The target is a eukaryotic dynein light chain.

Target sequence: MSLRKIIIKHLDMSQEMQKDALDIASQALDKFCIEKHIAAYIKKEFDKKYGPFWHCVVGRNFGSCVTHKANHFIYFYLSQIAILLFKAD

Starting binder sequence: EKVKIEEARAYRVDGELVLVFKFSNGKYLKIWGDEKDLKDPDRGVSIAIGDYVYYLSSAEDIEELQ

This is the structural model for those sequences.
């Protein structure tokens, strides 16, 4: 219902996966009132669609540095919530 | 074949909390920020990594990392 602002900070991911990351994150925000459940939801949905093991960090006002599998990394904001999603391998 | 979490550590540096998750293949995830922000009960950081979920707002989760 609500229009959410999207800011993609860093991207190394196919356009299909990028679209899914944004859509699944939006679904998570619609589903959960408590932000702490969002990371597990996104990780589980990506594991189901693209195979395990994805890793996800969700929060506000955090810095991050990650080494990731090529073409398996996105870092974006949805509203004021930062979402980091990647595979290590 | 399967990459797993090999080590998870937490450090405090100059009023910031730093978390490092090391994977078995040498790759890593490092997260940092103001401890109050990271541990906020409503808006704090949560981490779904491998088979684990960590809520930094939880004292037990932070203690587990140290």
């Amino acid at each position: 219902m609500s229009l959410r602002k999207i800011i993609i900070k860093h991207l190394d991911m196919s356009q299909e996966m990028q679209k899914d990351a944004l859509d699944i994150a939006s679904q998570a925000l619609d589903k959960f009132c408590i932000e702490k459940h969002i990371a597990a939801y996104i990780k589980k949905e990506f594991d189901k669609k693209y195979g395990p093991f994805w890793h996800c960090v969700v929060g506000r006002n955090f810095g991050s540095c990650v080494t990731h599998k090529a073409n398996h990394f996105i870092y974006f904001y949805l509203s004021q919530i930062a979402i980091l999603l990647f595979k290590a391998d | 074949e399967k990459v797993k979490i090999e080590e998870a550590r937490a450090y405090r540096v100059d009023g910031e909390l730093v978390l490092v998750f090391k994977f078995s293949n040498g790759k890593y995830l490092k997260i940092w920020g103001d401890e109050k922000d990271l541990k906020d009960p409503d808006r704090g950081v949560s981490i779904a990594i491998g088979d684990y979920v960590y809520y930094l707002s939880s004292a037990e989760d932070i203690e587990e990392l140290q």

Every structure and binding outcome here comes from prediction, and none from measurement.

In which direction do G33Y and A48L push the starting design's binding?

Sharply downward, the prediction says. The binder's strand residue A48 nestles against target helix residues A39 and K43, and leucine also reaches A40. The binder's Y33 meets target F62, where glycine only grazed target N61. However, binder L38 loses F62, binder F23 loses target H55, and binder G50 loses its backbone hydrogen bond to target K43. The extra bulk may disturb a close fit. The starting design remains the running best.

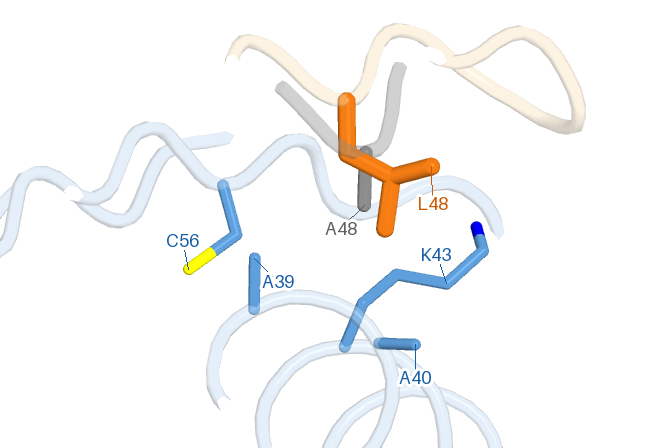
A48L is shown by target A39, A40, K43 and C56, with the old side chain gray, the new one orange and the target's residues blue. Throughout, dashed lines are the polar contacts of just the one model drawn; a bond that most other predictions lack is treated as absent in the text.

Is Y28H with L38D an upgrade?

No, it is a large predicted downgrade. In the running best, the binder's Y28 lies against target C65 and T67 and pairs its backbone with T67, while the binder's helix residue L38 touches target F62. The edited binder cannot be placed reliably, so its contacts are unknown. A charged aspartate is plausibly a poor neighbor for that phenylalanine ring, though either edit could be responsible.

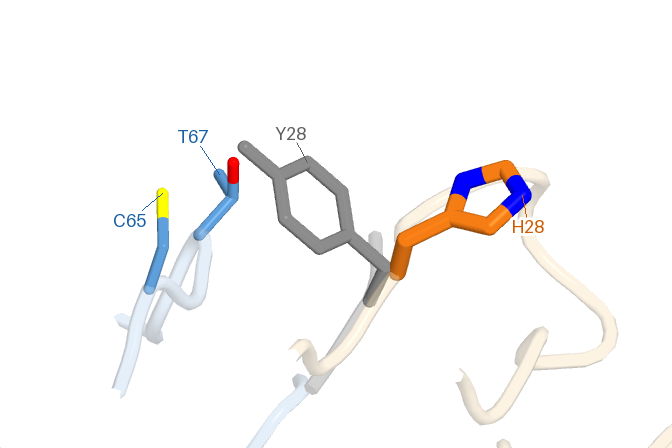
Y28H is shown with target C65 and T67.

What happens to binding if we go with L29F and R43H?

It is predicted to get weaker. The binder's L29 rests on target V66 and F86, and phenylalanine adds V57 and L84. In a binder loop, H43 hydrogen-bonds to target E35 and R60, replacing an arginine whose positive charge sat close to that of R60. Both look helpful, but binder Y28 loses its packing against target C65 and T67, along with a hydrogen bond to T67. The larger ring may unseat its neighbor on the strand.

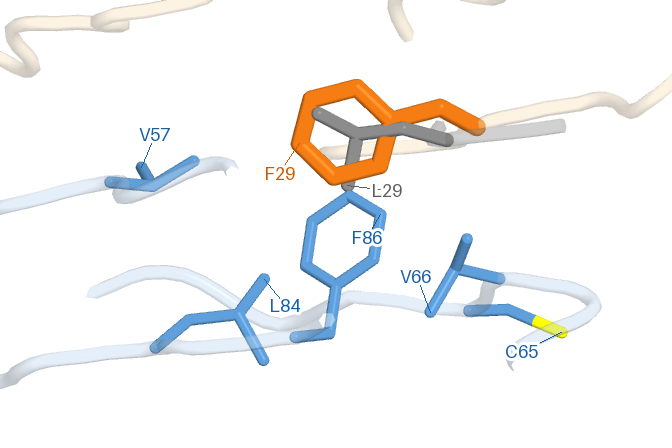
L29F is shown among target V57, C65, V66, L84 and F86.

True or false: I31V with G50D strengthens binding to the target.

True, predicted binding improves, and this becomes the running best. The binder's strand residue V31 keeps isoleucine's contacts with target V57 and F62, and binder L29 now reaches V57 too. The binder's loop residue D50 makes the same backbone hydrogen bonds to target K43 and H55 as glycine did. Removing one carbon at position 31 may let the hydrophobic side chains settle together, although this trial cannot separate the two edits.

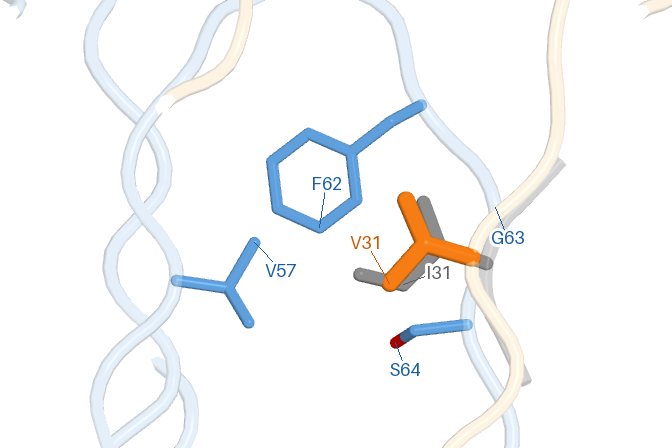
I31V is shown beside target V57, F62, G63 and S64.

If K27R and D34P went into the binder, would the complex be more or less stable?

More stable, as modelled, so both edits join the running best. Like lysine, the binder's R27 lies along target T67, H68 and A88 and hydrogen-bonds to the A88 backbone. The binder's P34 just brushes target N61, where aspartate had no lasting contact. Such similar contacts do not explain the gain. Arginine offers more hydrogen-bonding groups and proline stiffens the backbone, and either might help.

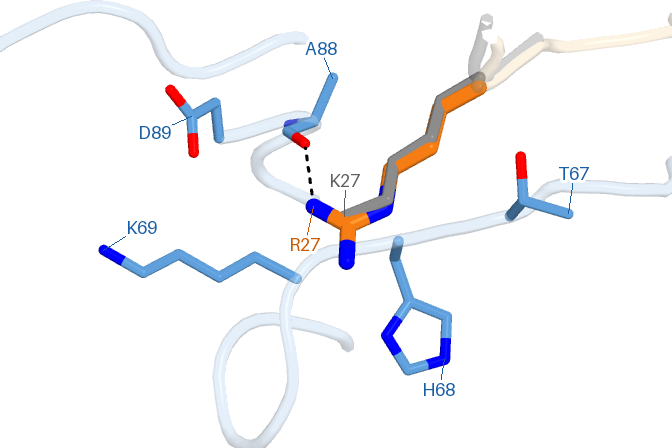
K27R is shown near target T67, H68, K69, A88 and D89.

In which direction do I49V and V53L push binding?

Downward, according to the prediction. The binder's strand residue 49 touches target H55 whether it is isoleucine or valine. On the next binder strand, leucine at 53 presses against target A40, which valine only skimmed. That closer contact brings no net benefit, perhaps because leucine crowds the target helix or because V49 covers H55 less fully.

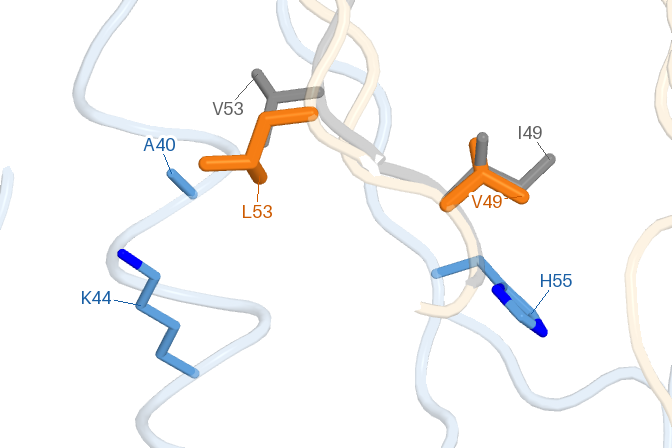
I49V and V53L are shown with target A40, K44 and H55.

Is L19A with V53L an upgrade?

No, the prediction is a downgrade. The binder's L53 again leans on target A40, while binder strand position 19 has no consistent target contact before or after. Shortening L19 could loosen the binder's own fold. V53L has now appeared in two weaker designs, which casts suspicion on it, but it is never tested alone.

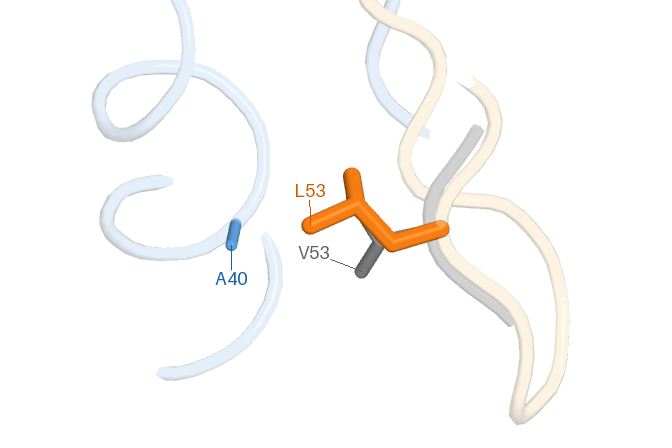
V53L is shown next to target A40.

What happens to binding if we go with N25G and R27I?

Predicted binding gets much weaker. The binder's N25 and R27 both hydrogen-bond to the backbone of target A88, and neither replacement side chain can do so. I27 still touches A88 but gives up target T67 and H68. Binder F23 also loses target H55 and F86, and binder V3 shifts from target D89 to H55. A new salt bridge from binder R43 to target E35 does not compensate. The polar links to A88 probably help anchor this end of the interface.

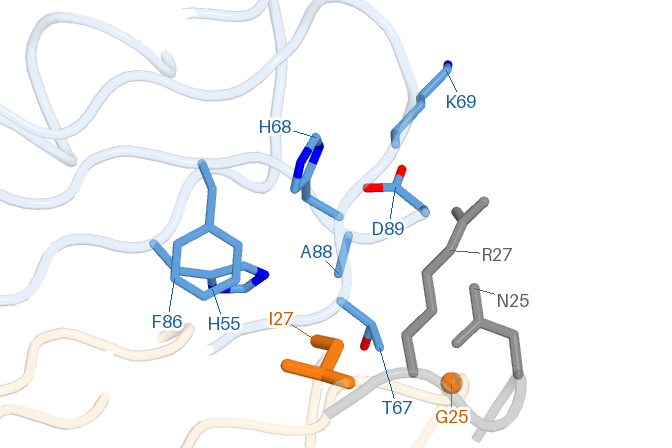
R27I and N25G are shown with target H55, T67, H68, K69, F86, A88 and D89.

True or false: K2V with V3G strengthens binding to the target.

False; binding is expected to weaken. Near the binder's N-terminus, K2 rests on target F53 and V3 on target D89. After the edits, binder V2 takes over D89, binder K4 takes over F53, and the backbone of binder G3 hydrogen-bonds to target H55. The segment seems to rearrange, and glycine's flexibility may make it costlier to hold in place.

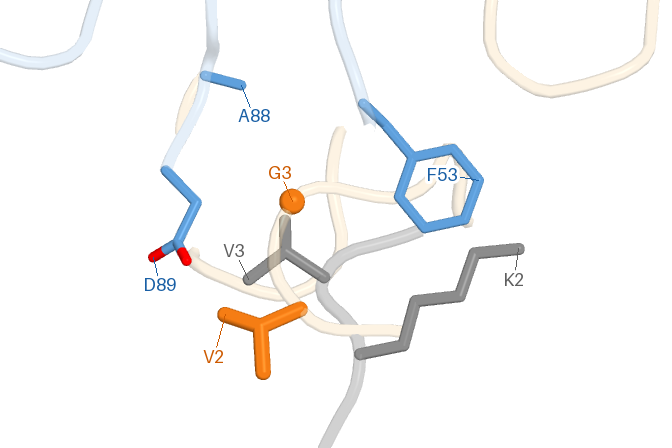
V3G and K2V are shown with target F53, A88 and D89.

If V3N and Y28Q went into the binder, would the complex be more or less stable?

Far less stable, by prediction. The binder's N3 still touches target D89, as valine did. The binder's Q28 keeps its backbone hydrogen bonds to target T67 but loses the packing that tyrosine made against C65 and T67. Together with the Y28H trial, this suggests that the broad tyrosine ring supplies something backbone pairing cannot, though both trials include a second edit.

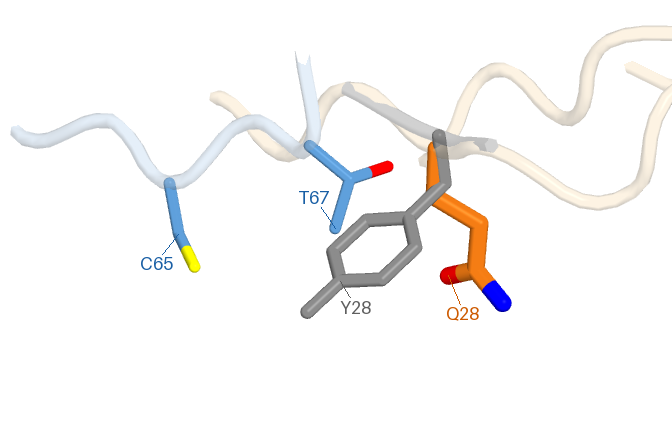
Y28Q is shown beside target C65 and T67.

In which direction do V45T and Y55L push binding?

Steeply downward in the prediction. The binder's loop residue T45 keeps valine's contact with target F62 and adds G59. The binder's strand residue L55 touches target K36, as tyrosine did, and binder S46 gains target E35. These contacts do not account for the drop. Possibly threonine's hydroxyl suits F62 poorly, or leucine covers the long K36 side chain less well than a ring.

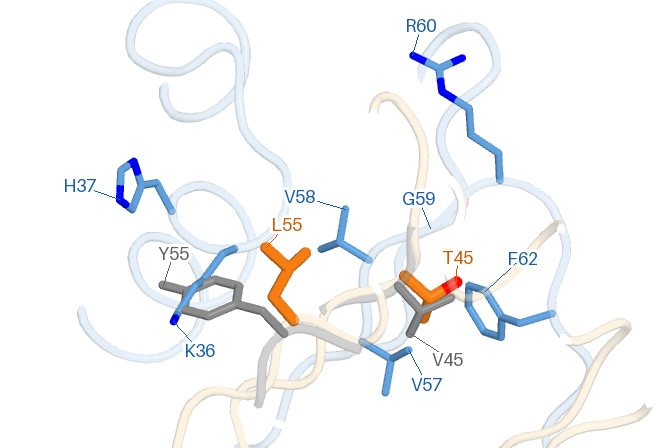
V45T and Y55L are shown with target K36, H37, V57, V58, G59, R60 and F62.

Is V45A with A48G an upgrade?

No, it is a computed downgrade. The binder's A45 loses target F62 and only grazes V58 and G59. The binder's G48 keeps its backbone pairing with target C56 but loses A39 and K43, while binder V53 gains target A40. Both edits remove nonpolar contact, which likely explains the loss. Since the A48L design also fared worse, alanine may be about the right size here.

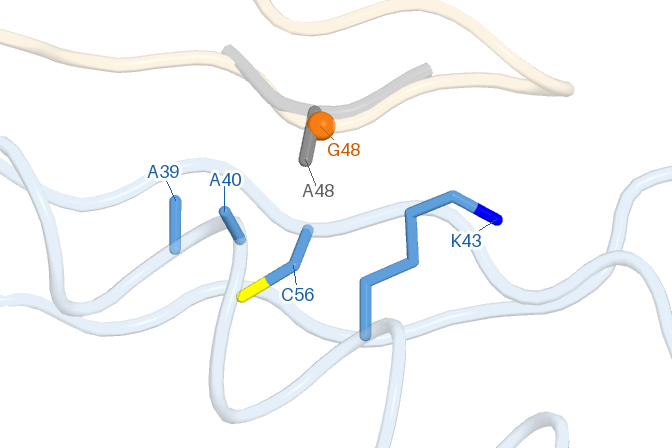
A48G is shown by target A39, A40, K43 and C56.

What happens to binding if we go with V31L and R43K?

It weakens, the prediction says. The binder's K43 forms a salt bridge with target E35, though it stays near the like-charged target R60. The binder's L31 keeps target V57 and F62 and extends to S64, but binder L29 loses V57. That contact first appeared when valine arrived at position 31, so a larger residue there may keep L29 from settling in.

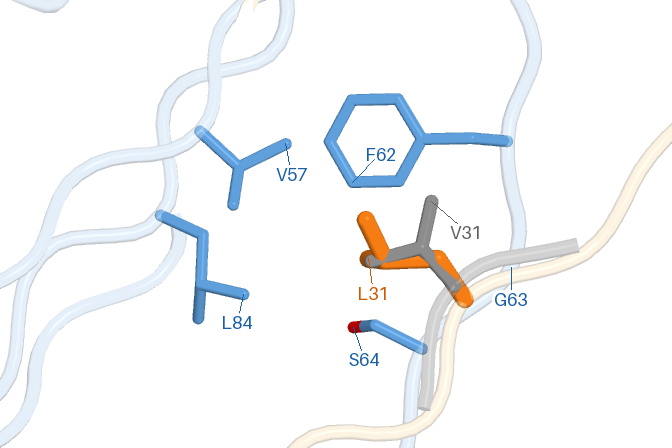
V31L is shown among target V57, F62, G63, S64 and L84.

True or false: R27K with V31I strengthens binding to the target.

False; predicted binding gets much weaker. Both edits restore starting residues. The binder's K27 still touches target T67 and A88, but here lacks arginine's contact with H68 and its hydrogen bond to the A88 backbone. The binder's I31, like leucine, reaches target S64 while binder L29 loses target V57. This suggests that R27, V31 or both contribute to the earlier gains.

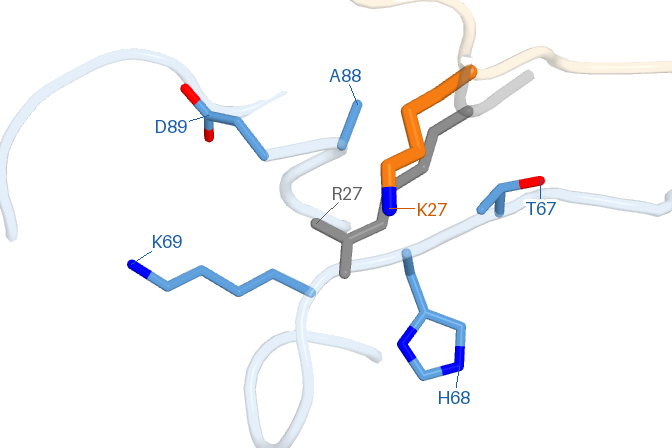
R27K is shown near target T67, H68, K69, A88 and D89.

If R27E and A48G went into the binder, would the complex be more or less stable?

Much less stable, as computed. The binder's E27 hydrogen-bonds to target T67 and the H68 backbone but lets go of A88. Unlike arginine, glutamate cannot normally donate a hydrogen bond to a backbone carbonyl. The binder's G48 again loses target A39 and K43. New contacts from binder D51 to target F53 and from binder V53 to target A40 apparently fall short of making up for these losses.

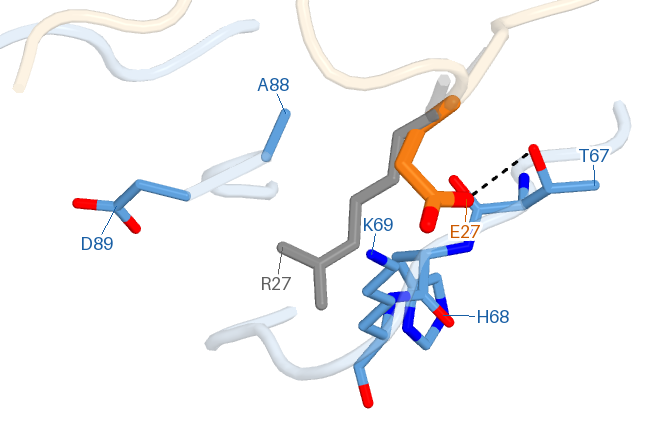
R27E is shown with target T67, H68, K69, A88 and D89.

In which direction do V3Q and V31I push binding?

Strongly downward, in the prediction. The binder's Q3 keeps valine's contact with target D89 and adds F53. The binder's I31 once more reaches target S64 while binder L29 loses target V57. Every enlargement of V31 shows this exchange and ranks lower, which points to a size limit, although Q3 may share the blame.

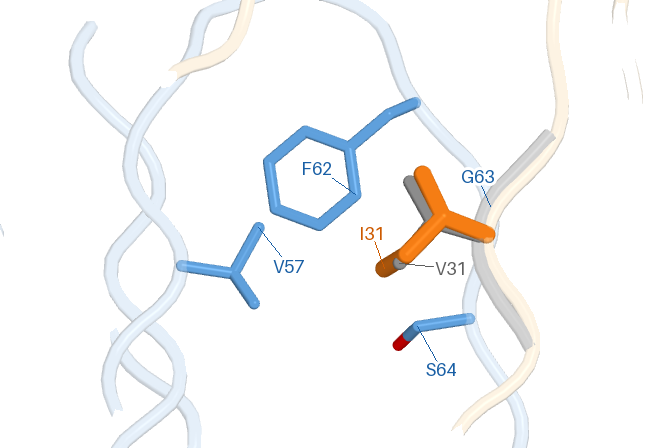
V31I is shown beside target V57, F62, G63 and S64.

The best design overall carries K27R, I31V, D34P and G50D, and is predicted to bind better than the start, with a confidently modelled interface.

Final binder sequence: EKVKIEEARAYRVDGELVLVFKFSNGRYLKVWGPEKDLKDPDRGVSIAIDDYVYYLSSAEDIEELQ

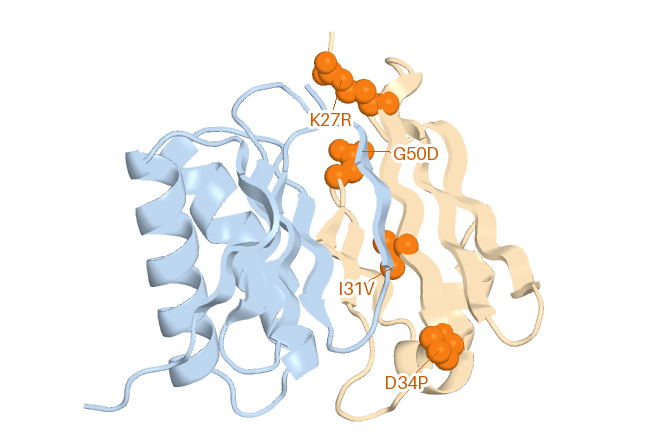
The whole final complex is shown with the target pale blue, the binder pale orange and the side chains that differ from the start as orange spheres.

So what does this target want from a binder?

The predictions favor strands that pair with its backbone: binder Y28, K30 and W32 with target T67, C65 and G63, and binder S46 and A48 with target V58 and C56. Between them, they favor closely fitted hydrophobic side chains. Binder F23, L29, V31, L38, V45 and I47 cover target H55, V57, F62, V66 and F86, with valine preferred at 31 and alanine at nearby 48.

Around the edges, the favored design keeps tyrosines at binder 28 and 55, against target C65, T67 and K36. It has hydrogen-bond donors, binder N25 and R27, for the backbone of target A88, and keeps binder V3 against target D89. Because the edits come in pairs, each individual preference is an inference.

The predictions argue against extra bulk at binder 29, 31, 48 and 53, glycine at 48, small or polar replacements beside target F62, and swapping out R27 or Y28. An added contact or salt bridge is no guarantee of better predicted binding, especially when a neighboring residue loses its hold.